This site on a bacterial catechol 2,3-dioxygenase-like lactoylglutathione lyase family enzyme posed a problem of mixed chemistry. An antibody Fv had to accommodate acidic side chains, arginines and small hydrophobic patches within one footprint.

Target sequence: MAMRRSFPTVLSDRLPETRDFYVDLLGFEVAFDSDWYVALRRSDRDAEHELALWAVGHELVPPPYRADPGGVILTFLVDDVDAVHAEARRLRIPVVAPPRDLFHGRRQMLVTDPNGMLVEVSSPSTPSPAFAAEIRRRGRAPETTG

Starting Fv: VH: QVQLQESGPGLVKPSETLSLTCTVSGFSITPYFIHWVRQAPGKGLEWLGVIDGEGDSYYNTPFTSRLTISVDTSKNQFSLKLSSVTAADTAVYYCARQSFSFLDHWGQGTLVTVSS VL: EIVLTQSPDFQSVTPKEKVTITCRASQSLQEKFHWYQQKPDQSPKLLIKHIIVLMSGIPSRFSGSGSGTDFTLTINSLEAEDAATYYCQQFQSDVWTFGQGTKLEIK

A model of the two together, with the target as the first chain:
Amino acid sequence: MAMRRSFPTVLSDRLPETRDFYVDLLGFEVAFDSDWYVALRRSDRDAEHELALWAVGHELVPPPYRADPGGVILTFLVDDVDAVHAEARRLRIPVVAPPRDLFHGRRQMLVTDPNGMLVEVSSPSTPSPAFAAEIRRRGRAPETTG
Amino acid sequence: QVQLQESGPGLVKPSETLSLTCTVSGFSITPYFIHWVRQAPGKGLEWLGVIDGEGDSYYNTPFTSRLTISVDTSKNQFSLKLSSVTAADTAVYYCARQSFSFLDHWGQGTLVTVSS
Amino acid sequence: EIVLTQSPDFQSVTPKEKVTITCRASQSLQEKFHWYQQKPDQSPKLLIKHIIVLMSGIPSRFSGSGSGTDFTLTINSLEAEDAATYYCQQFQSDVWTFGQGTKLEIK
Repeated sequence: MAMRRSFPTVLSDRLPETRDFYVDLLGFEVAFDSDWYVALRRSDRDAEHELALWAVGHELVPPPYRADPGGVILTFLVDDVDAVHAEARRLRIPVVAPPRDLFHGRRQMLVTDPNGMLVEVSSPSTPSPAFAAEIRRRGRAPETTG
Repeated sequence: QVQLQESGPGLVKPSETLSLTCTVSGFSITPYFIHWVRQAPGKGLEWLGVIDGEGDSYYNTPFTSRLTISVDTSKNQFSLKLSSVTAADTAVYYCARQSFSFLDHWGQGTLVTVSS
Repeated sequence: EIVLTQSPDFQSVTPKEKVTITCRASQSLQEKFHWYQQKPDQSPKLLIKHIIVLMSGIPSRFSGSGSGTDFTLTINSLEAEDAATYYCQQFQSDVWTFGQGTKLEIK
């Protein structure tokens, strides 16, 4: 049996705001919109990206799982995180951490969505010389290049 | 619950400064952008500029030399000043609140007539 | 600057007719495109956001479509209360731009 698709479902008690966040900041299109379920899609060249939103209080969500998000970061790799950062400022979206080059080869920004879900938006960067030297010292190739 | 209300004099003489306020309630002004948009009689909407609760502003190009938008957080008020007015500045002036990429709440507007 | 050009500027319409209003952008736009309705002597009201999403309380006879540079507002069966001026708006540049407006009047 083959896996056909995989995508996260974000639980929310504020679906319209959550939809607007992912559409405006990350360029998703609305594929389906309702009072309990939203399907978001984005196609880029040869890749398709999906995100679903559910009303957190909907009967299809078992009661023990109707909770604030935790232990998950939604990650979006983009060509230019600085452009997304400028857009977040224009949209009044709070930025938890502005873009900075991380030692392992990502330029990372952190934001929160309307539900408090932590969202990483990153673009490629050059790993630090210290990281490259540490990897050479330990005898393995960097895993996070490009 | 969210409310915006424009106020100011309805008549301004040519060459003088047009001065308006937008009083807001039902939300905290600090995280929001407030826009000014005007509409000359029988004409379309013309975007003038935007400001946030910390005073960062940006103006439409034709108005950069004459327009000042400011905020007074202690009064929940945004202000617009347009200098050296002419009859072409006669319009209904609106303030509106930005949500994401759109304006979700508008004031009722106030008519300003520039006449001798 | 992004220029939004609406068509037609004015249309006299009969109740129950299907009405189509277009907005053409000078540059390709993403999803940050919206429609506003302004009834006589009223403030503008957000009608449709993100091209297709109706605001709460907007009747289902209204719909939006389009992509790139060409966008359409459709009223499938016009009612007298729909007599208004309609504006498109974009958020892709630092300068906010409205279309020049399309005025609908009932015959």

Residues were numbered sequentially along each chain, not by an antibody scheme. All structures and binding effects came from a computational model, and none was measured. Each trial was compared with the baseline, the best design up to that point.

## Trial 1: Heavy-chain 102, light-chain 52

Heavy-chain phenylalanine 102 was changed to histidine, and light-chain isoleucine 52 to phenylalanine. They had rested against target Asp20 and Val30, respectively. Predicted affinity decreased, so the starting design remained the baseline. The model could not place the variant reliably, which left the cause open.

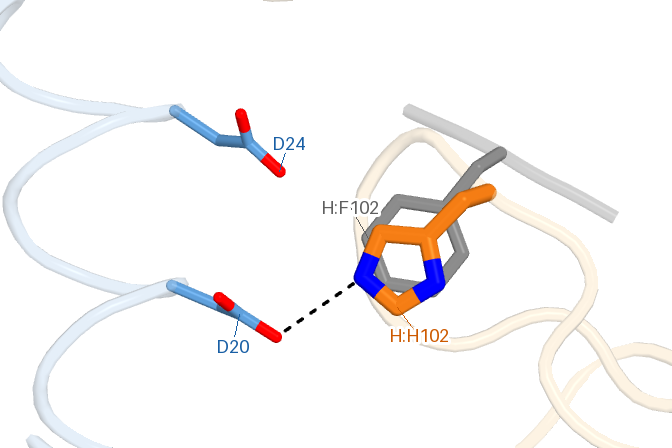
Heavy-chain phenylalanine 102 (gray) to histidine (orange), with target Asp20 and Asp24 in blue. Here and below, any dashes link polar atoms that lie close in one sampled model; the text counts only contacts that most of the models share.

## Trial 2: Light-chain 31 and 53

The light-chain mutations were glutamate 31 to methionine and valine 53 to leucine. The glutamate had lain against target Val23 and Glu29, the valine against Arg19 and Val30. The modelled interface improved greatly, and both mutations entered the baseline.

Met31 kept the same neighbors without setting a negative charge beside target Glu29, while Leu53 additionally reached target Asp33. Relieved repulsion, fuller packing or both probably outweighed the loss of a backbone hydrogen bond from light-chain Phe91 to target Arg90.

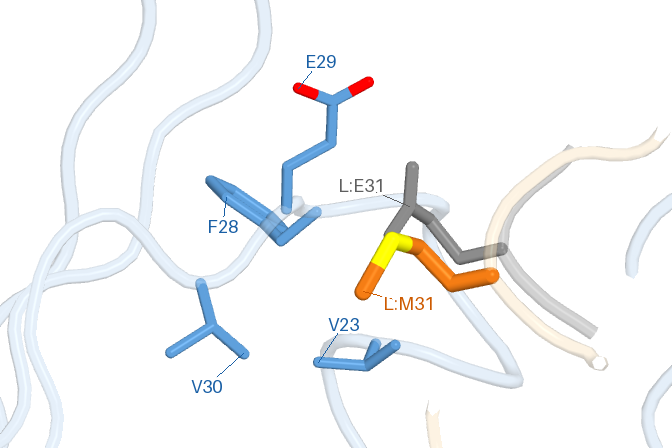
Light-chain glutamate 31 to methionine, with target Val23, Phe28, Glu29 and Val30.

## Trial 3: Heavy-chain 33, light-chain 52

Heavy-chain phenylalanine 33, touching target Arg92, went to histidine, and light-chain isoleucine 52, touching target Val30, to valine. Predicted affinity was essentially unchanged, and the baseline stayed. His33 still met the arginine, whereas Val52 had no lasting contact, suggesting that the isoleucine's packing contributed little.

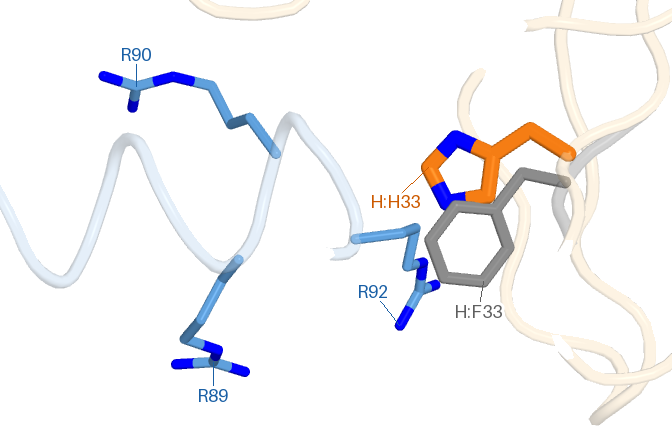
Heavy-chain phenylalanine 33 to histidine, with target Arg89, Arg90 and Arg92.

## Trial 4: Light-chain 31 and 53

Light-chain methionine 31 to valine accompanied light-chain leucine 53 to tryptophan. The methionine had covered target Val23 and Glu29, the leucine Arg19, Val30 and Asp33. By the model, the variant was far less likely to bind, and it was dropped. No dependable structure emerged. Valine may have been too short, or tryptophan too bulky.

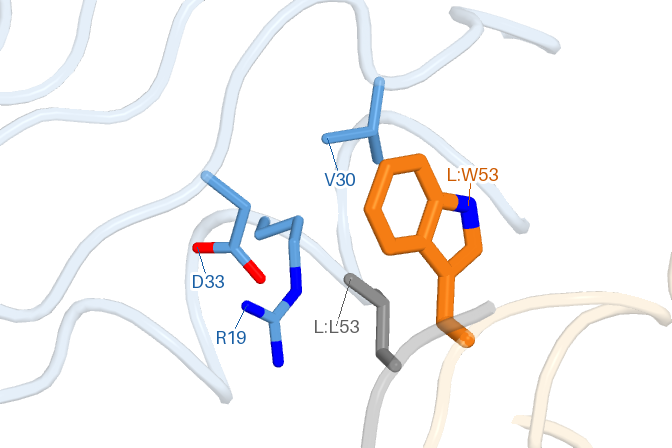
Light-chain leucine 53 to tryptophan, with target Arg19, Val30 and Asp33.

## Trial 5: Heavy-chain 98 and 101

The heavy-chain mutations were glutamine 98 to glutamate and serine 101 to lysine. The glutamine had hydrogen-bonded to the backbone of target Arg90, and the serine had bonded to target Asp24 through both backbone and hydroxyl.

The pair was computed to be highly unfavorable and was discarded. Its contacts were uncertain, but a charged glutamate cannot donate a hydrogen bond as glutamine does, and lysine may not have fitted despite its complementary charge.

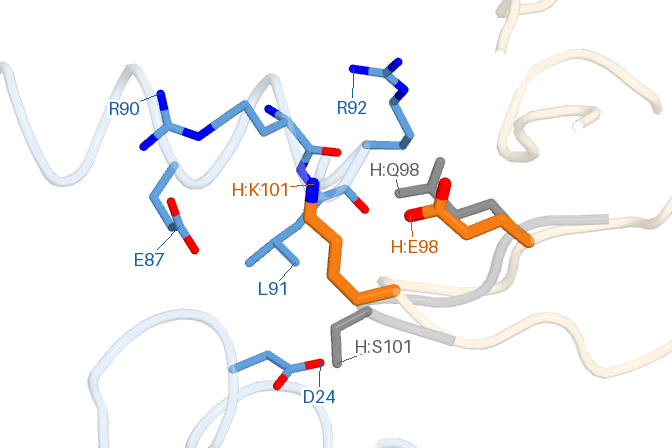
Heavy-chain serine 101 to lysine and glutamine 98 to glutamate, overlaid on the baseline pose near target Asp24, Glu87 and Arg90.

## Trial 6: Light-chain 32 and 94

Light-chain lysine 32 was mutated to histidine, and light-chain aspartate 94 to tyrosine. The lysine had formed a salt bridge with target Glu87 and a hydrogen bond to the Asp24 backbone, while the aspartate had leaned on target Arg90. The modelled interface deteriorated sharply, and the baseline held. With no trustworthy pose, a lost salt bridge was only one possible cause, and crowding by tyrosine another.

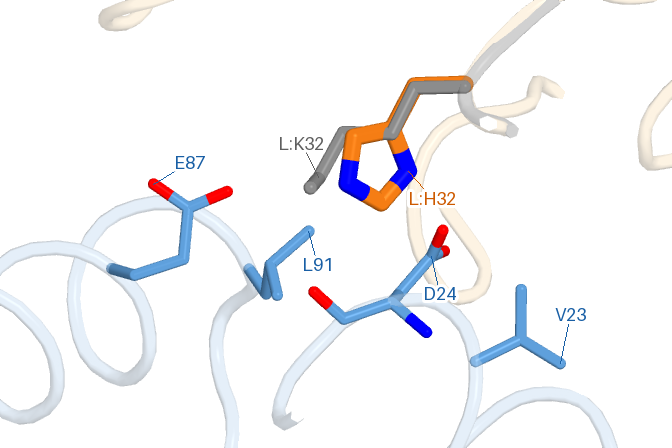
Light-chain lysine 32 to histidine, overlaid on the baseline pose near target Val23, Asp24, Glu87 and Leu91.

## Trial 7: Heavy-chain 101, light-chain 91

Heavy-chain serine 101, bonded to target Asp24, went to threonine. Light-chain phenylalanine 91, nestled against target Arg90 and Leu91, went to aspartate. Together they were predicted to diminish binding severely, and neither was kept. The complex could not be confidently modelled. Threonine's extra methyl might have clashed, or aspartate might have put a charge against a hydrophobic surface.

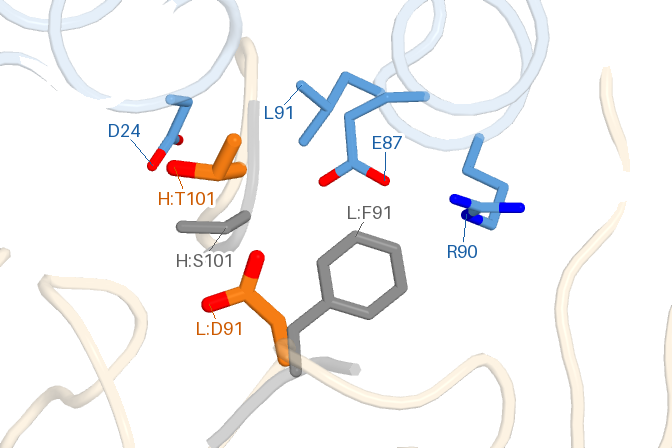
Heavy-chain serine 101 to threonine and light-chain phenylalanine 91 to aspartate, overlaid on the baseline pose near target Asp24, Arg90 and Leu91.

## Trial 8: Heavy-chain 54, light-chain 32

Heavy-chain glutamate 54 to threonine was paired with light-chain lysine 32 to arginine. The glutamate had grazed target Arg89, and the lysine had linked target Asp24 and Glu87. The pair was computed to be neutral and was not adopted. Thr54 made no persistent contact, but Arg32 preserved the salt bridge and hydrogen bond, so either long cation appeared to serve.

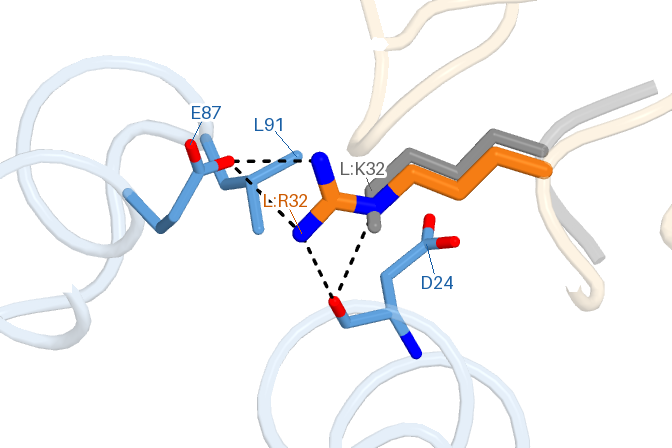
Light-chain lysine 32 to arginine, with target Asp24, Glu87 and Leu91.

## Trial 9: Light-chain 53

Light-chain leucine 53, which contacted target Arg19, Val30 and Asp33, was changed to isoleucine. Predicted affinity increased, making this the baseline. Ile53 touched the same residues, so its contacts did not explain the gain. Its branching may have subtly reseated the Fv, since the backbone hydrogen bond from light-chain Phe91 to target Arg90 returned.

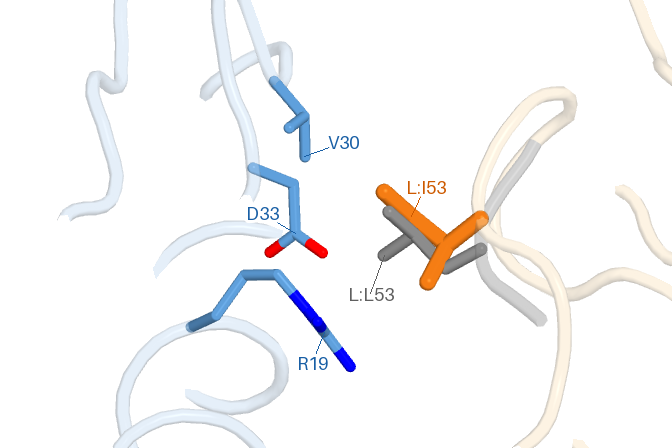
Light-chain leucine 53 to isoleucine, with target Arg19, Val30 and Asp33.

## Trial 10: Heavy-chain 101

Heavy-chain serine 101, the hydrogen-bond partner of target Asp24, was mutated to aspartate. This alone made the Fv far less likely to bind, by the model, and serine was retained. No reliable pose resulted, but replacing a hydroxyl donor with a carboxylate probably set two negative charges against each other.

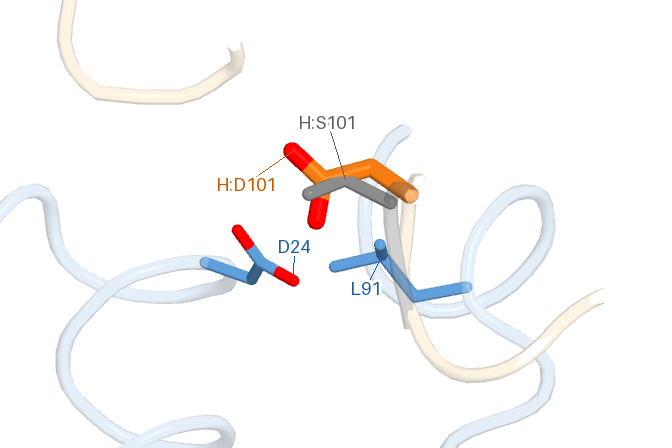
Heavy-chain serine 101 to aspartate, overlaid on the baseline pose near target Asp24 and Leu91.

## Trial 11: Heavy-chain 102, light-chain 94

Heavy-chain phenylalanine 102, lying against target Asp20, went to tyrosine. Light-chain aspartate 94, salt-bridged to target Arg90 in this baseline, went to threonine. The combination was predicted to boost binding and was carried forward.

Tyr102 kept its packing and added a hydrogen bond to target Asp20, while Thr94 only brushed the arginine. Heavy-chain Phe100 also traded contact with target Asp24 and Ile93 for Glu17. The new hydrogen bond was a plausible contributor, although neither mutation was tested alone.

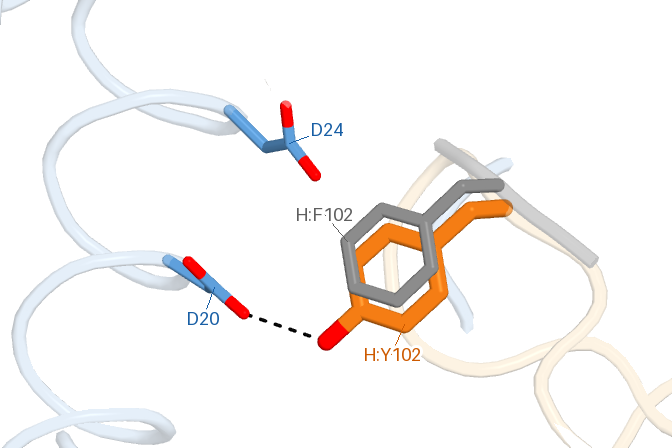
Heavy-chain phenylalanine 102 to tyrosine, with target Asp20 and Asp24.

## Trial 12: Light-chain 53

Light-chain isoleucine 53, now touching target Arg19 and Asp33, was returned to leucine. The modelled interface was about as good as before, and isoleucine stayed. Leu53 added contact with target Val30 to no evident benefit, so isoleucine's earlier advantage may have depended on the surrounding sequence.

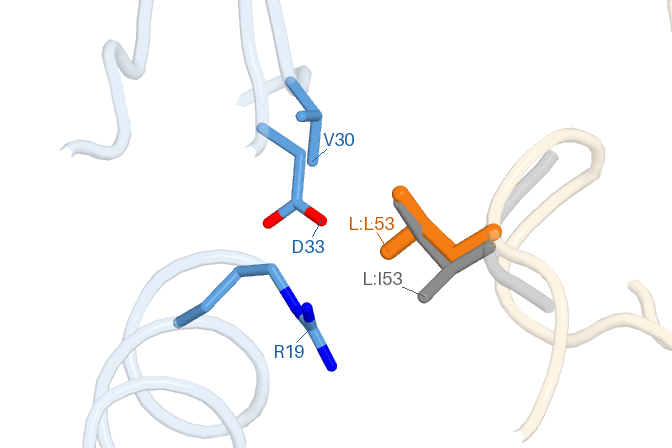
Light-chain isoleucine 53 to leucine, with target Arg19, Val30 and Asp33.

## Trial 13: Heavy-chain 33, light-chain 50

Heavy-chain phenylalanine 33 to glutamine came with light-chain histidine 50 to lysine. The phenylalanine had contacted target Arg90 and Arg92. The histidine had hydrogen-bonded to target Asp20 and Asp24 and touched Val23.

Predicted affinity decreased steeply, and the baseline stood. The new geometry was unresolved. Lysine may have failed to span the aspartates as the histidine ring did, or losing the phenylalanine's packing may have mattered.

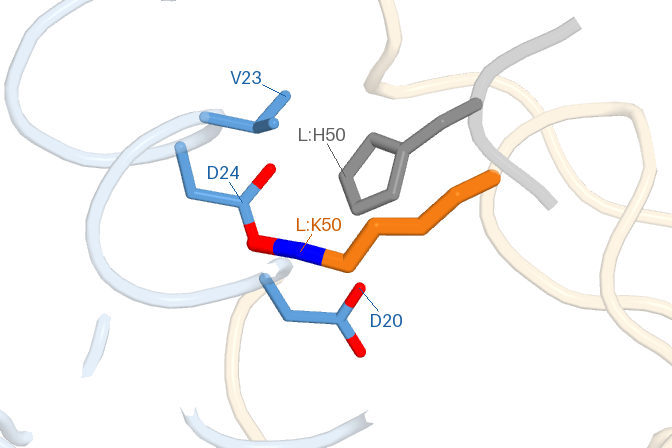
Light-chain histidine 50 to lysine, with target Asp20, Val23 and Asp24.

## Trial 14: Light-chain 91

Light-chain phenylalanine 91 was changed to glycine. Its ring had covered target Arg90 and Leu91, and its backbone had bonded to that arginine. The mutation was computed to be unfavorable and was set aside.

The hydrogen bond survived, pointing to lost ring packing or added flexibility as the cost. A new salt bridge between heavy-chain Glu54 and target Arg92 apparently did not compensate, nor did renewed contact between heavy-chain Phe100 and target Asp24.

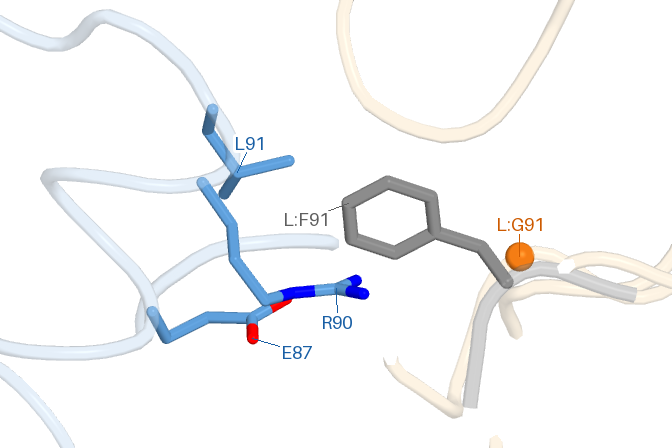
Light-chain phenylalanine 91 to glycine, with target Glu87, Arg90 and Leu91.

## Trial 15: Heavy-chain 31, light-chain 91

Heavy-chain proline 31, whose backbone bonded to target Arg92, went to aspartate. Light-chain phenylalanine 91, against target Arg90 and Leu91, again went to glycine. The modelled interface deteriorated, and neither was retained. Asp31 merely skimmed target Arg92, and Gly91 had no stable contact. The glycine could have accounted for the decline, leaving the aspartate's effect unclear.

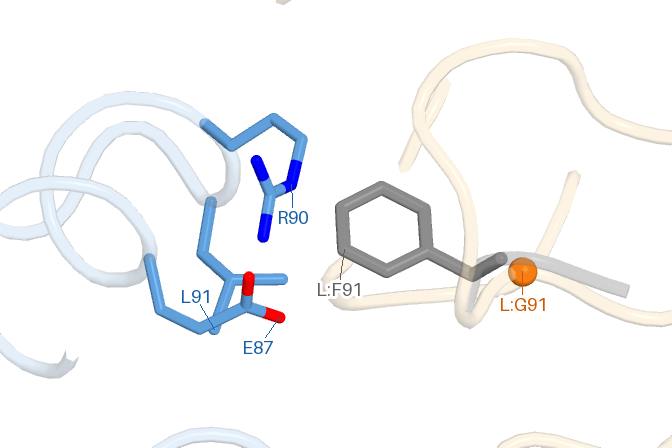
Light-chain phenylalanine 91 to glycine, beside target Glu87, Arg90 and Leu91.

## Trial 16: Heavy-chain 32 and 52

The heavy-chain mutations were tyrosine 32 to phenylalanine and aspartate 52 to proline. The tyrosine had lightly touched target Arg92, with which the aspartate had formed a salt bridge. Predicted affinity held about level, and the baseline was kept. Both new residues only grazed the arginine, suggesting that this salt bridge was dispensable.

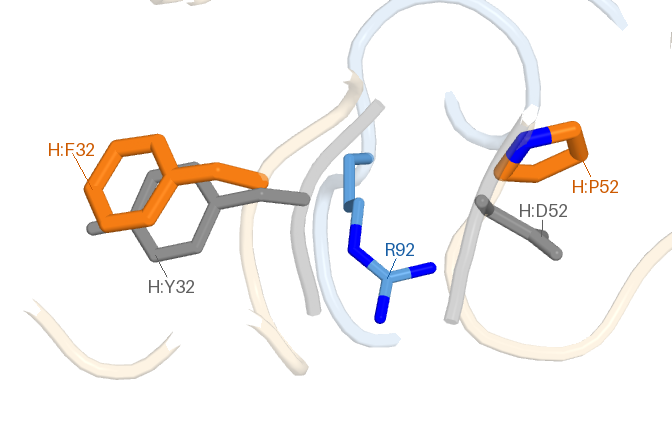
Heavy-chain aspartate 52 to proline and tyrosine 32 to phenylalanine, with target Arg92.

## What the predictions favored

The best design came from trial 11 and was, by the model, far more likely to bind than the start. It carried heavy-chain Tyr102 and light-chain Met31, Ile53 and Thr94, and its interface was predicted with confidence.

Final Fv: VH: QVQLQESGPGLVKPSETLSLTCTVSGFSITPYFIHWVRQAPGKGLEWLGVIDGEGDSYYNTPFTSRLTISVDTSKNQFSLKLSSVTAADTAVYYCARQSFSYLDHWGQGTLVTVSS VL: EIVLTQSPDFQSVTPKEKVTITCRASQSLQMKFHWYQQKPDQSPKLLIKHIIILMSGIPSRFSGSGSGTDFTLTINSLEAEDAATYYCQQFQSTVWTFGQGTKLEIK

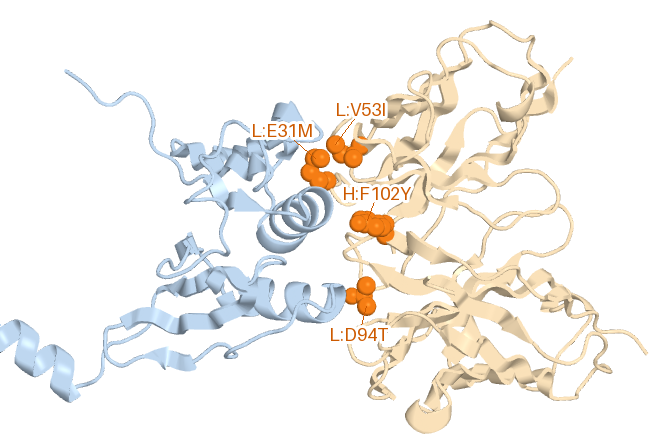
The final complex, with the target pale blue, the Fv pale orange and side chains that differ from the start as orange spheres.

Around target Asp20 and Asp24, the predictions favored well-fitted hydrogen-bond donors: heavy-chain Ser101 and Tyr102 and light-chain His50, alongside packing from heavy-chain Phe100. They also favored lysine or arginine at light-chain 32 for target Glu87, and an aromatic ring at light-chain 91 over target Arg90 and Leu91, with heavy-chain Gln98 bonding to that arginine's backbone. Uncharged, medium-sized hydrophobic residues suited light-chain 31 and 53. Several of these preferences rested on paired mutations, and salt bridges to the target's arginines appeared optional.

The clearest things to avoid were aspartate at heavy-chain 101 and glycine at light-chain 91. More tentatively, the predictions disfavored larger residues at heavy-chain 101, an acid or a short side chain at light-chain 31, and a bulky ring at light-chain 53.